# Nanobody variants against a DUF1508 domain-containing protein

The target is a DUF1508 domain-containing protein from Gammaproteobacteria: MKVIDSKNWAWYLFEHEGSLYLDANCNMSAFGYTYMIKLNEVEQQQYKSGGRDYLNKLAHDIHYSVPIAKGTTSIYKDRGVSKDLSALATEAVKTWREGTNFS

The starting nanobody, numbered sequentially rather than by an antibody scheme: EVQLVESGGGLVQPGRSLTLSCAASGFTVSDDRTGWYRQAPGKQRELVAAIMRQTTEYADSVKGRFTISRDNAKNSIYLQMNSLRPEDTALYYCAARIIERYDEKDYWGQGTQVTVSS

This is the structural model for those sequences.
């Protein structure tokens, strides 16, 4: 899994085994969490057309819908990736940021 | 709570060896970048050695003399310092960089003094 693009504090776009994944920085009240989905065919076409503007909207829509809330009506509620795939995303971010000095 | 506790500093003669230890708690040393920095009076803090998974990194001034290692069972990192020189005199810090997708935080120990003098 590798970082393709990102918006600071908002989202990451990953590539893994020929597929695209969008990870959104989310919160529910004061509780922060990450939520990553595999882009389906429609979403990939909208990304091809709209670029980063589309990803900004998609990440916002995921966050606003609160997919992890009990009783959620989010259209994304069953689209969260596995724990194993989420762990690969964290490792990709660590690798992508490596080489900086400690502050 | 993340904590880093250094030990093993002291006064040694030039050409001698010393081993520094850093006990970590609140995170797993094998998963994050950890290492040793040093600061001599009036100088900026500088990297001495770092380790992340299977990769190590050394300052040019210590290559061949210093070795960083990790003991995952004890959740600790070590710095073996051989052929010590007066210019190695400094306050030595254990450090960790813990990276999450939307957060990154550096943690520092209190430091252990190494003095190399006749």
């Amino acid at each position: 899994m590798k970082v393709i693009d990102s918006k600071n504090w908002a989202w990451y776009l990953f590539e893994h085994e020929g597929s695209l994944y969008l990870d959104a920085n989310c919160n529910m009240s004061a509780f922060g969490y990450t939520y990553m989905i595999k882009l389906n065919e429609v979403e990939q076409q909208q990304y091809k057309s709209g670029g980063r503007d589309y990803l900004n909207k998609l990440a916002h829509d995921i966050h606003y819908s609160v997919p992890i809330a009990k009783g959620t009506t989010s259209i994304y509620k069953d689209r969260g990736v596995s724990k194993d795939l989420s762990a690969l995303a964290t490792e990709a971010v660590k690798t992508w940021r490596e080489g900086t000095n400690f502050s | 709570e993340v904590q880093l506790v250094e030990s093993g500093g002291g006064l040694v003669q030039p050409g001698r060896s010393l081993t520094l230890s850093c006990a970590a708690s609140g995170f797993t040393v094998s998963d994050d970048r950890t290492g040793w920095y040093r600061q001599a009076p009036g100088k900026q803090r500088e990297l001495v050695a770092a380790i992340m998974r299977q990769t190590t990194e050394y300052a040019d001034s210590v290559k061949g003399r210093f070795t960083i290692s990790r003991d995952n069972a004890k959740n600790s990192i070590y710095l073996q310092m051989n052929s010590l020189r007066p210019e190695d005199t400094a306050l030595y810090y254990c450090a960790a960089r813990i990276i999450e997708r939307y957060d990154e935080k550096d943690y520092w120990g209190q430091g252990t003094q190494v003095t190399v003098s006749s």

All structures and outcomes described here are predictions from a structural model, and none has been checked by measurement.

## Step 1: R101V

Binder R101, in CDR3, forms a salt bridge with target D23 and hydrogen bonds with target T34, S86 and T90. In simulations of the complex, the R101V variant binds far less favorably than the starting sequence, which remains the working design. The model finds no reliable placement for the variant. Valine is short and uncharged, so it probably cannot replace arginine's polar network.

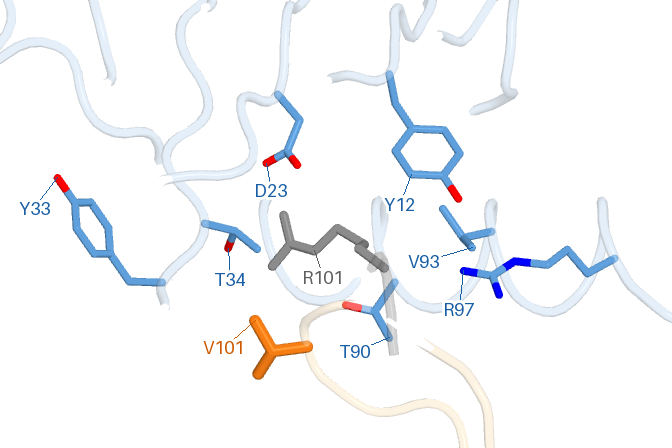
R101V laid onto the earlier pose, with the old side chain gray, the new one orange and target residues, including D23, T34 and T90, blue. Here and below, any dashes link polar atoms that lie close in one sampled model; only those that persist from model to model count as bonds in the text.

## Step 2: R33W/A96L

Binder R33, in CDR1, rests against target F102, which binder A96 in CDR3 only grazes. The predicted effect of R33W/A96L on binding is strongly negative, and the pair is dropped. No convincing complex emerges. Both replacements add bulk and may crowd the space around target F102, but their effects cannot be separated.

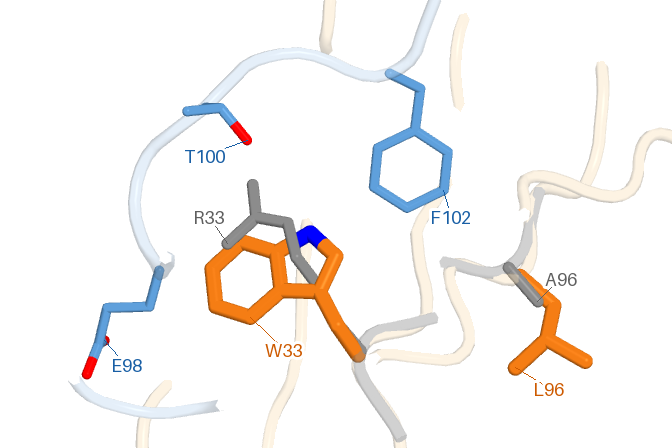
R33W/A96L laid onto the earlier pose, beside target E98, T100 and F102.

## Step 3: E100L

Binder E100, in CDR3, makes only glancing contact with target T90, V93 and R97. The E100L mutant is expected to bind far less avidly than the working design, so glutamate stays. The bound geometry is uncertain, and such light contacts do not explain so large a loss. Leucine may alter the loop's preferred shape.

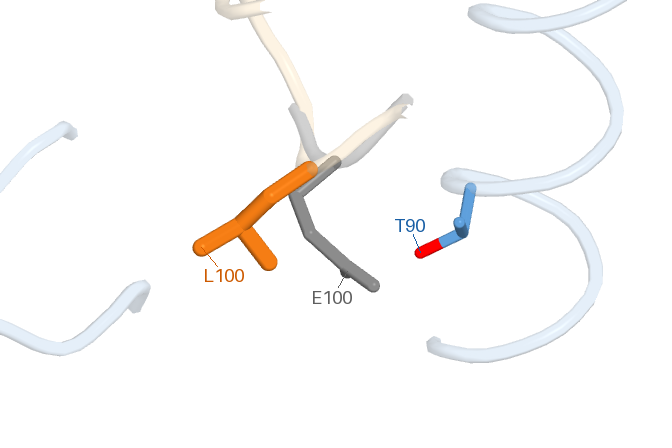
E100L laid onto the earlier pose, near target T90.

## Step 4: R101S

Besides making polar contacts, binder R101 lies against A89, T90 and V93 of the target helix. Upon R101S, the complex is predicted to form much less readily, and arginine is retained. The model cannot place this variant with confidence. Since a small polar residue fares badly just as valine does, the site probably needs arginine's reach, its charge or both.

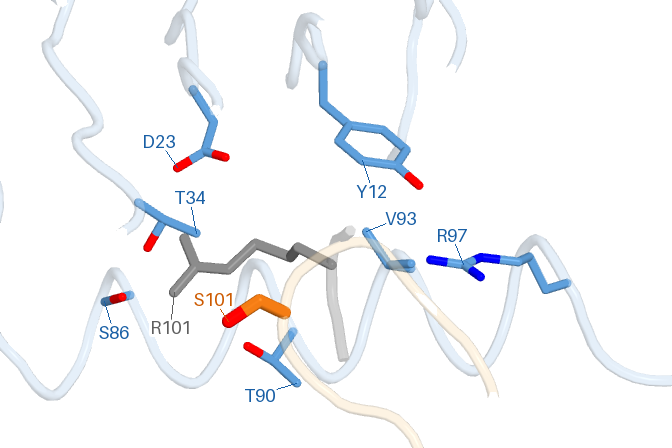
R101S laid onto the earlier pose, among target D23, T34, S86 and T90.

## Step 5: M52R

Binder M52, in CDR2, leans on target K94. Judged against the working design, the M52R variant's predicted hold is firmer, and the mutation is carried forward. Arginine keeps the contact with target K94 and adds salt bridges to target E91 and E98. It likely suits this helix face because its long stem packs as methionine does, while its charged tip pairs with the glutamates on either side.

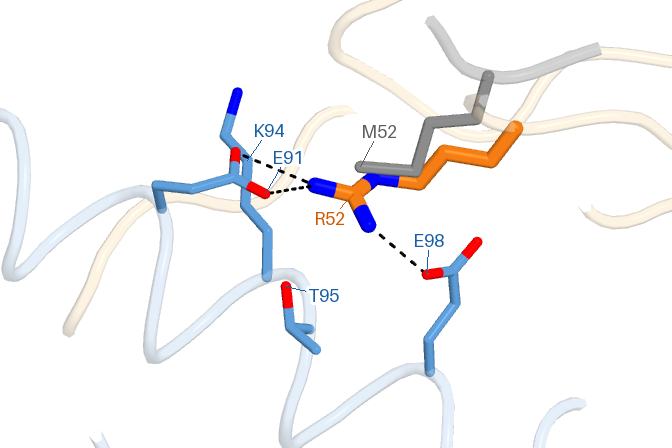
M52R with target E91, K94, T95 and E98.

## Step 6: E57N

Binder E57, also in CDR2, has no lasting contact with the target. E57N is worth a look, because it improves predicted binding, and it joins M52R in the working design. Asparagine makes no lasting contact either, so the gain has no direct explanation. Removing a negative charge from a loop that faces target glutamates may ease longer-range repulsion.

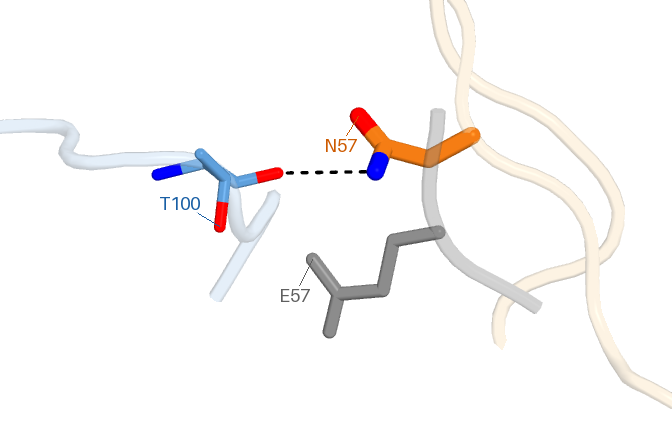
E57N shown with target T100.

## Step 7: R53G/I99Y

Binder R53, in CDR2, forms a salt bridge with target E91, while binder I99, in CDR3, sits against target K94 and R97. In simulations, the R53G/I99Y variant binds far less favorably than the working design and is set aside. It has no dependable bound structure. Glycine cannot make the salt bridge, and tyrosine may be too large for isoleucine's place, so either could be responsible.

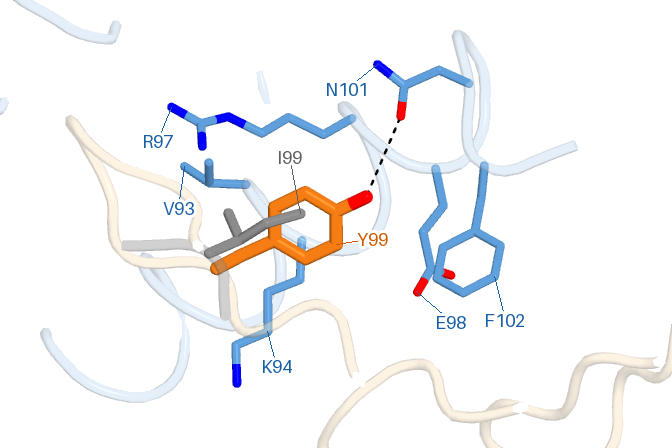
I99Y with target V93, K94, R97 and E98.

## Step 8: Y102I/D103M

Binder Y102, in CDR3, nestles among target W9 to Y12, D23 to N25 and T34, and hydrogen bonds to D23. Binder D103 only brushes target W9 and R97. The computed effect of Y102I/D103M on binding is strongly negative, and neither mutation is kept.

Isoleucine preserves some packing but loses the bonds to target D23, and methionine finds no steady partner. Binder R101 also loses its backbone hydrogen bonds to target Y12 and R97, and like charges draw close elsewhere. Together, the mutations seem to unseat the loop.

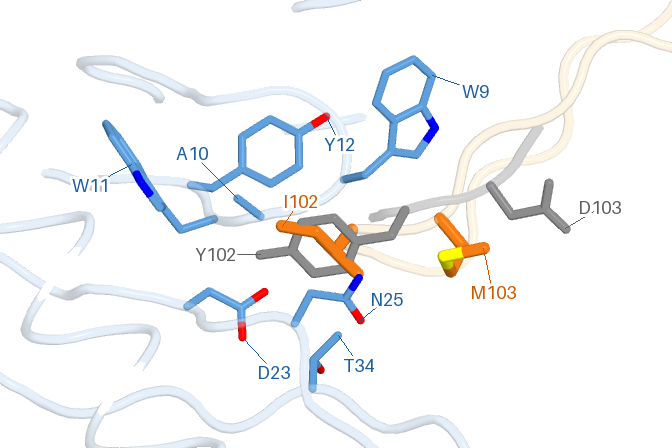
Y102I/D103M with target W9, W11, Y12, D23 and N25.

## Step 9: I99S/Y102T

Binder I99 lies on the target helix, and binder Y102 on the target strands. The I99S/Y102T mutant is expected to bind much less avidly than the working design, which stands. The model settles on no clear arrangement. Small polar side chains probably leave both surfaces poorly covered, though each mutation's share is unknown.

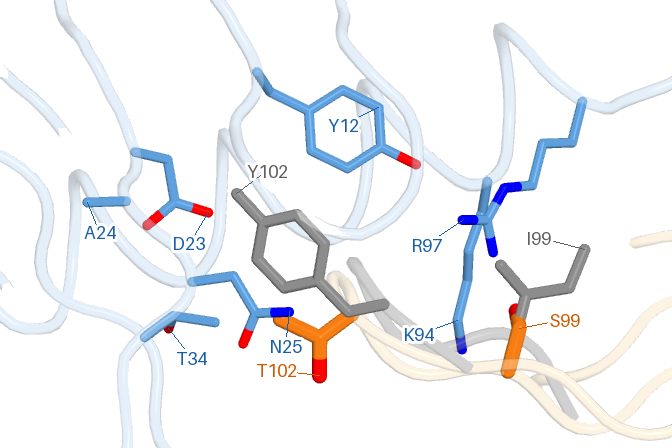
I99S/Y102T with target Y12, D23, N25, K94 and R97.

## Step 10: R97N

In the working design, the binder's own R97, in CDR3, lies against target F102. Upon R97N, the complex is predicted to form about as readily, and the mutation is not adopted. Asparagine just reaches target N101, and binder R101 loses its backbone hydrogen bond to target R97. The arginine's packing thus appears dispensable, perhaps because other binder residues also surround target F102.

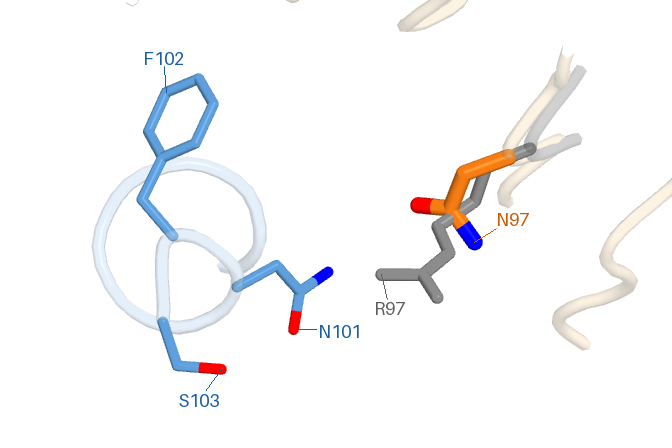
Binder mutation R97N with target N101, F102 and S103.

## Step 11: R97W

The same binder arginine, beside target F102, now becomes tryptophan. Judged against the working design, the R97W variant's modelled hold is looser, so arginine stays. Tryptophan makes no persistent target contact. Binder Y102 gains a hydrogen bond to the backbone of target Y12, while binder R101 loses the same bond as in step 10. Asparagine tolerates that loss, which makes the rigid ring's bulk the likelier problem.

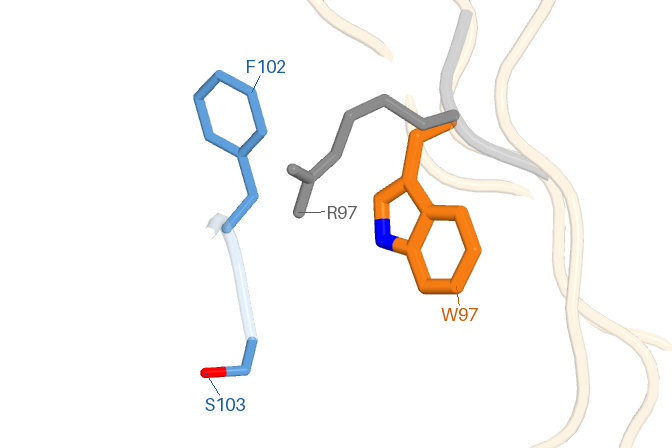
Binder mutation R97W with target F102 and S103.

## Step 12: R53D

Binder R53 pairs with target E91, and aspartate reverses its charge. R53D deserves attention, because it severely impairs predicted binding, and it is discarded. Aspartate does not engage the target steadily. The likely cost is the lost salt bridge, compounded by placing a negative charge near a glutamate.

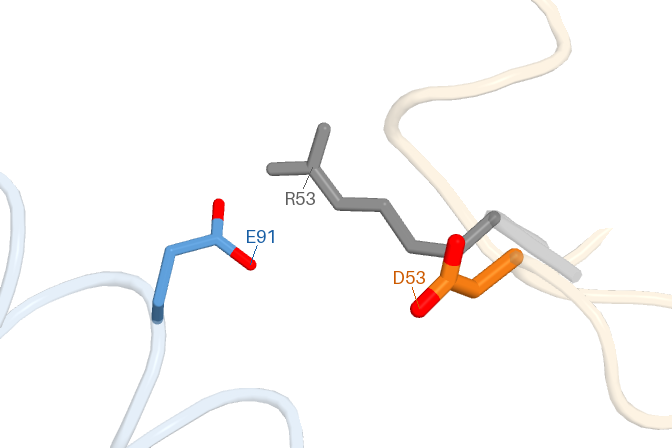
R53D with target E91.

## Step 13: I99V/E100G

Binder I99 contacts target K94 and R97, while binder E100 skims the same helix. In simulations, the I99V/E100G variant binds about as favorably as the working design, which is unchanged. Valine keeps isoleucine's partners, glycine lightly touches target V93 and R97, and binder R101 trades a hydrogen bond to target T34 for one to the backbone of target S86.

The glutamate side chain seems unnecessary in this pairing. That suggests the loss in step 3 comes more from adding leucine than from removing a charge.

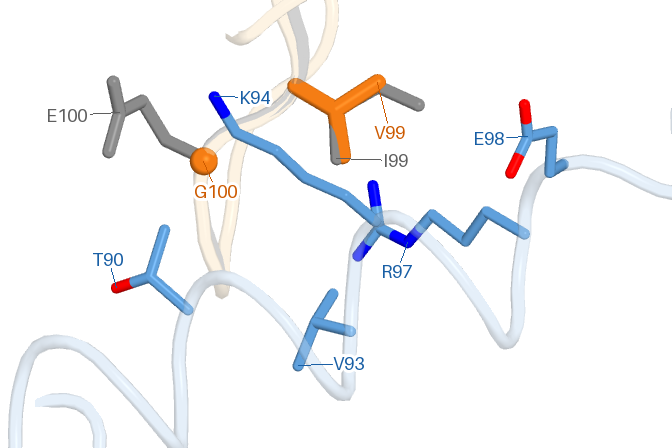
I99V/E100G with target T90, V93, K94 and R97.

## Step 14: R53D/I99Y

This pair changes binder R53, the partner of target E91, and binder I99, which rests on target K94 and R97. The predicted effect of R53D/I99Y on binding is strongly negative, and both mutations are left behind. No trustworthy pose is available to inspect. R53D is very costly alone, so this step says little about tyrosine at binder position 99.

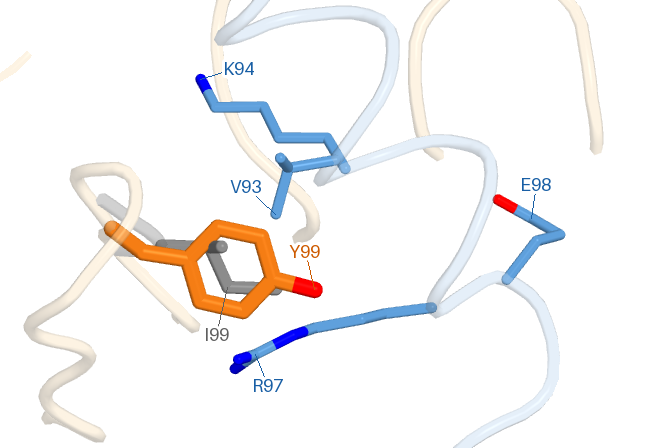
I99Y beside target V93, K94, R97 and E98.

## Step 15: R33Y/R52V

Binder R33 touches target F102 and, in the working design, hydrogen bonds to the backbone of target T100. Binder R52 bridges target E91 and E98. The R33Y/R52V mutant is expected to bind far less avidly and is not kept.

Tyrosine still meets target F102 but lacks the hydrogen bond, and valine merely rests against target E98. Binder D31 also loses its backbone bond to target K94. Given step 5, the missing salt bridges plausibly matter, although tyrosine may contribute.

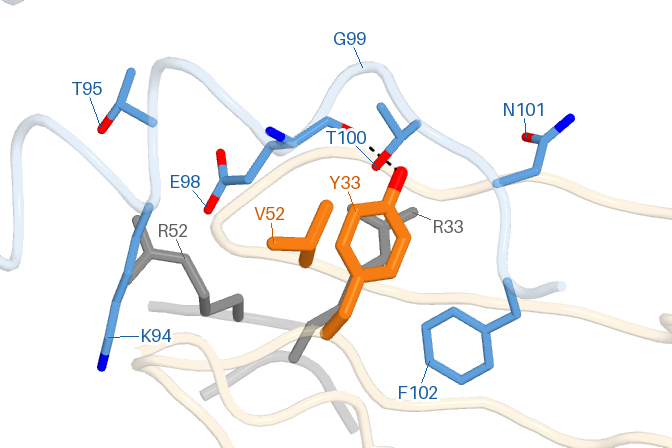
R33Y/R52V with target K94, E98, T100 and F102.

## Step 16: R53S/Y102V

Binder R53 supplies a salt bridge to target E91, and binder Y102 covers the strands around target D23. Upon R53S/Y102V, the complex is predicted to form far less readily, so the working design stands. The variant's position on the target is unresolved. Serine lacks the charge and valine lacks the ring and hydroxyl, so separate parts of the interface probably suffer together.

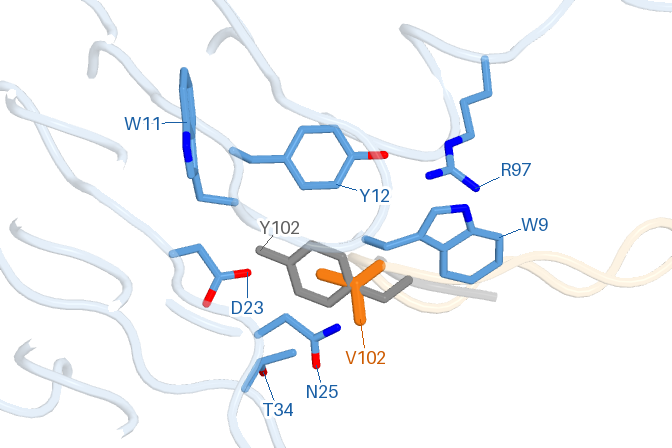
Y102V with target W9, W11, Y12, D23 and N25.

## Step 17: R33P/A50V

Binder R33 and A50, the latter in CDR2, both touch target F102, and the arginine also bonds to the backbone of target T100. Judged against the working design, the R33P/A50V variant's predicted hold is firmer, and both mutations are carried forward.

Proline lies against target E98 and F102, and valine keeps the contact with that phenylalanine. New backbone hydrogen bonds link binder I99 to target K94 and binder E100 to target R97. Compact nonpolar side chains may fit the ring more snugly and let CDR3 settle against the helix, but neither mutation can be credited alone.

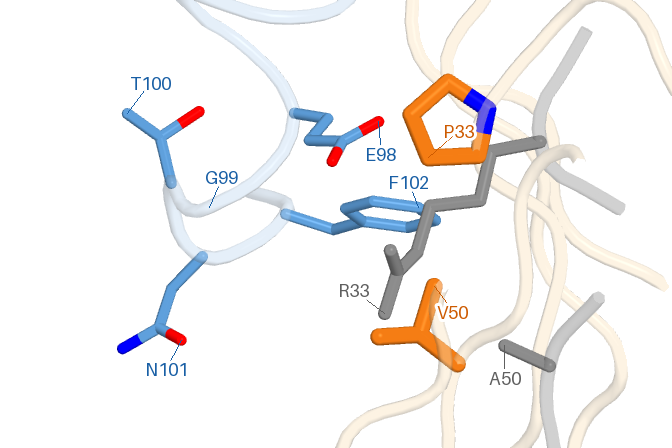
R33P/A50V with target E98, T100 and F102.

## Step 18: I99P

Binder I99 now holds target K94 through a backbone hydrogen bond as well as side-chain packing. I99P is worth a look, because it sharply impairs predicted binding, and isoleucine remains. The model offers no credible bound arrangement. Proline has no backbone NH to donate and restricts the chain's angles, so it probably distorts this stretch of CDR3.

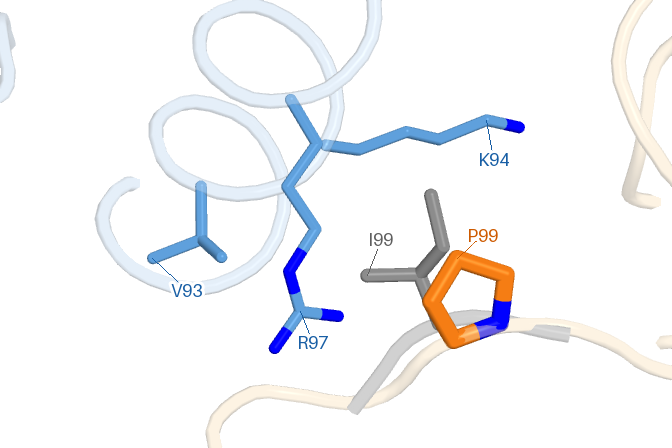
I99P with target V93, K94 and R97.

## Step 19: T55N

Binder T55, in CDR2, sits against target E98. In simulations, the T55N variant binds about as favorably as the working design, which keeps threonine. Asparagine replaces the packing with a hydrogen bond to the same glutamate. The exchange may be even because polar groups must give up bonds to water before bonding to each other.

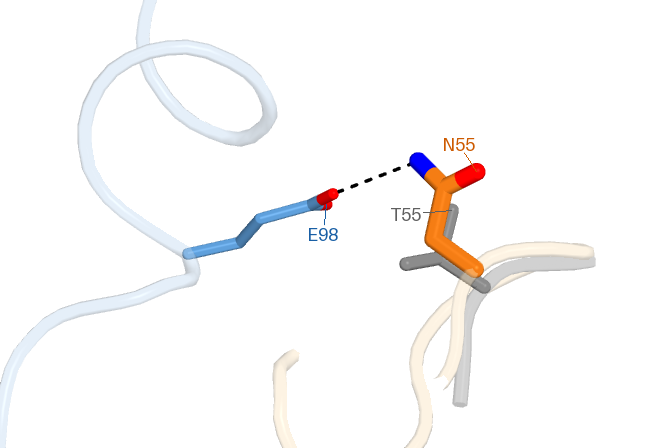
T55N with target E98.

## The resulting design: R33P/A50V/M52R/E57N

The best design of the series combines steps 5, 6 and 17. It is predicted to bind far better than the start, and confidence in its modelled interface is moderate.

Its sequence is: EVQLVESGGGLVQPGRSLTLSCAASGFTVSDDPTGWYRQAPGKQRELVAVIRRQTTNYADSVKGRFTISRDNAKNSIYLQMNSLRPEDTALYYCAARIIERYDEKDYWGQGTQVTVSS

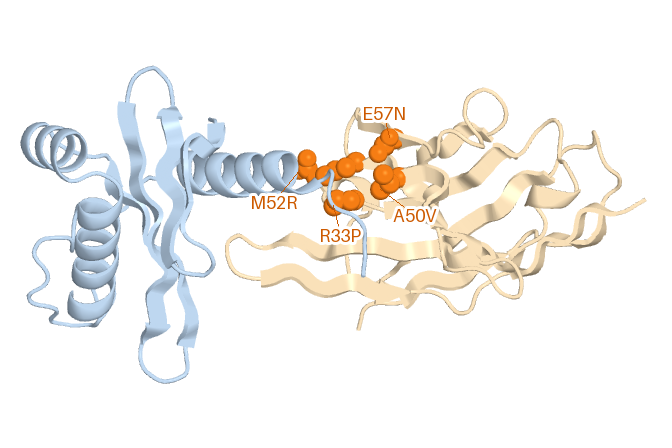
The whole final complex, with the target pale blue, the binder pale orange and the side chains that differ from the start as orange spheres.

## What this target wants from a binder

The predictions favor a CDR3 anchored by arginine at binder position 101 and tyrosine at 102, both engaging target D23. A branched aliphatic residue at binder position 99 suits the stems of target K94 and R97. In CDR2, they favor arginines at 52 and 53, facing the acidic patch of target E91 and E98, and asparagine over glutamate at binder position 57. Around target F102, the preferred combination is binder P33 with V50, alongside the unchanged Y37, A95 and W108.

The binder appears to tolerate asparagine at 55 or 97, and V99 together with G100, without gain. The predictions argue against short side chains at 101, aspartate at 53, proline at 99, leucine at 100 and tryptophan at 97. Replacing binder Y102 or R52, or putting an aromatic ring at 33 or 99, also looks unfavorable, though that evidence comes from paired mutations.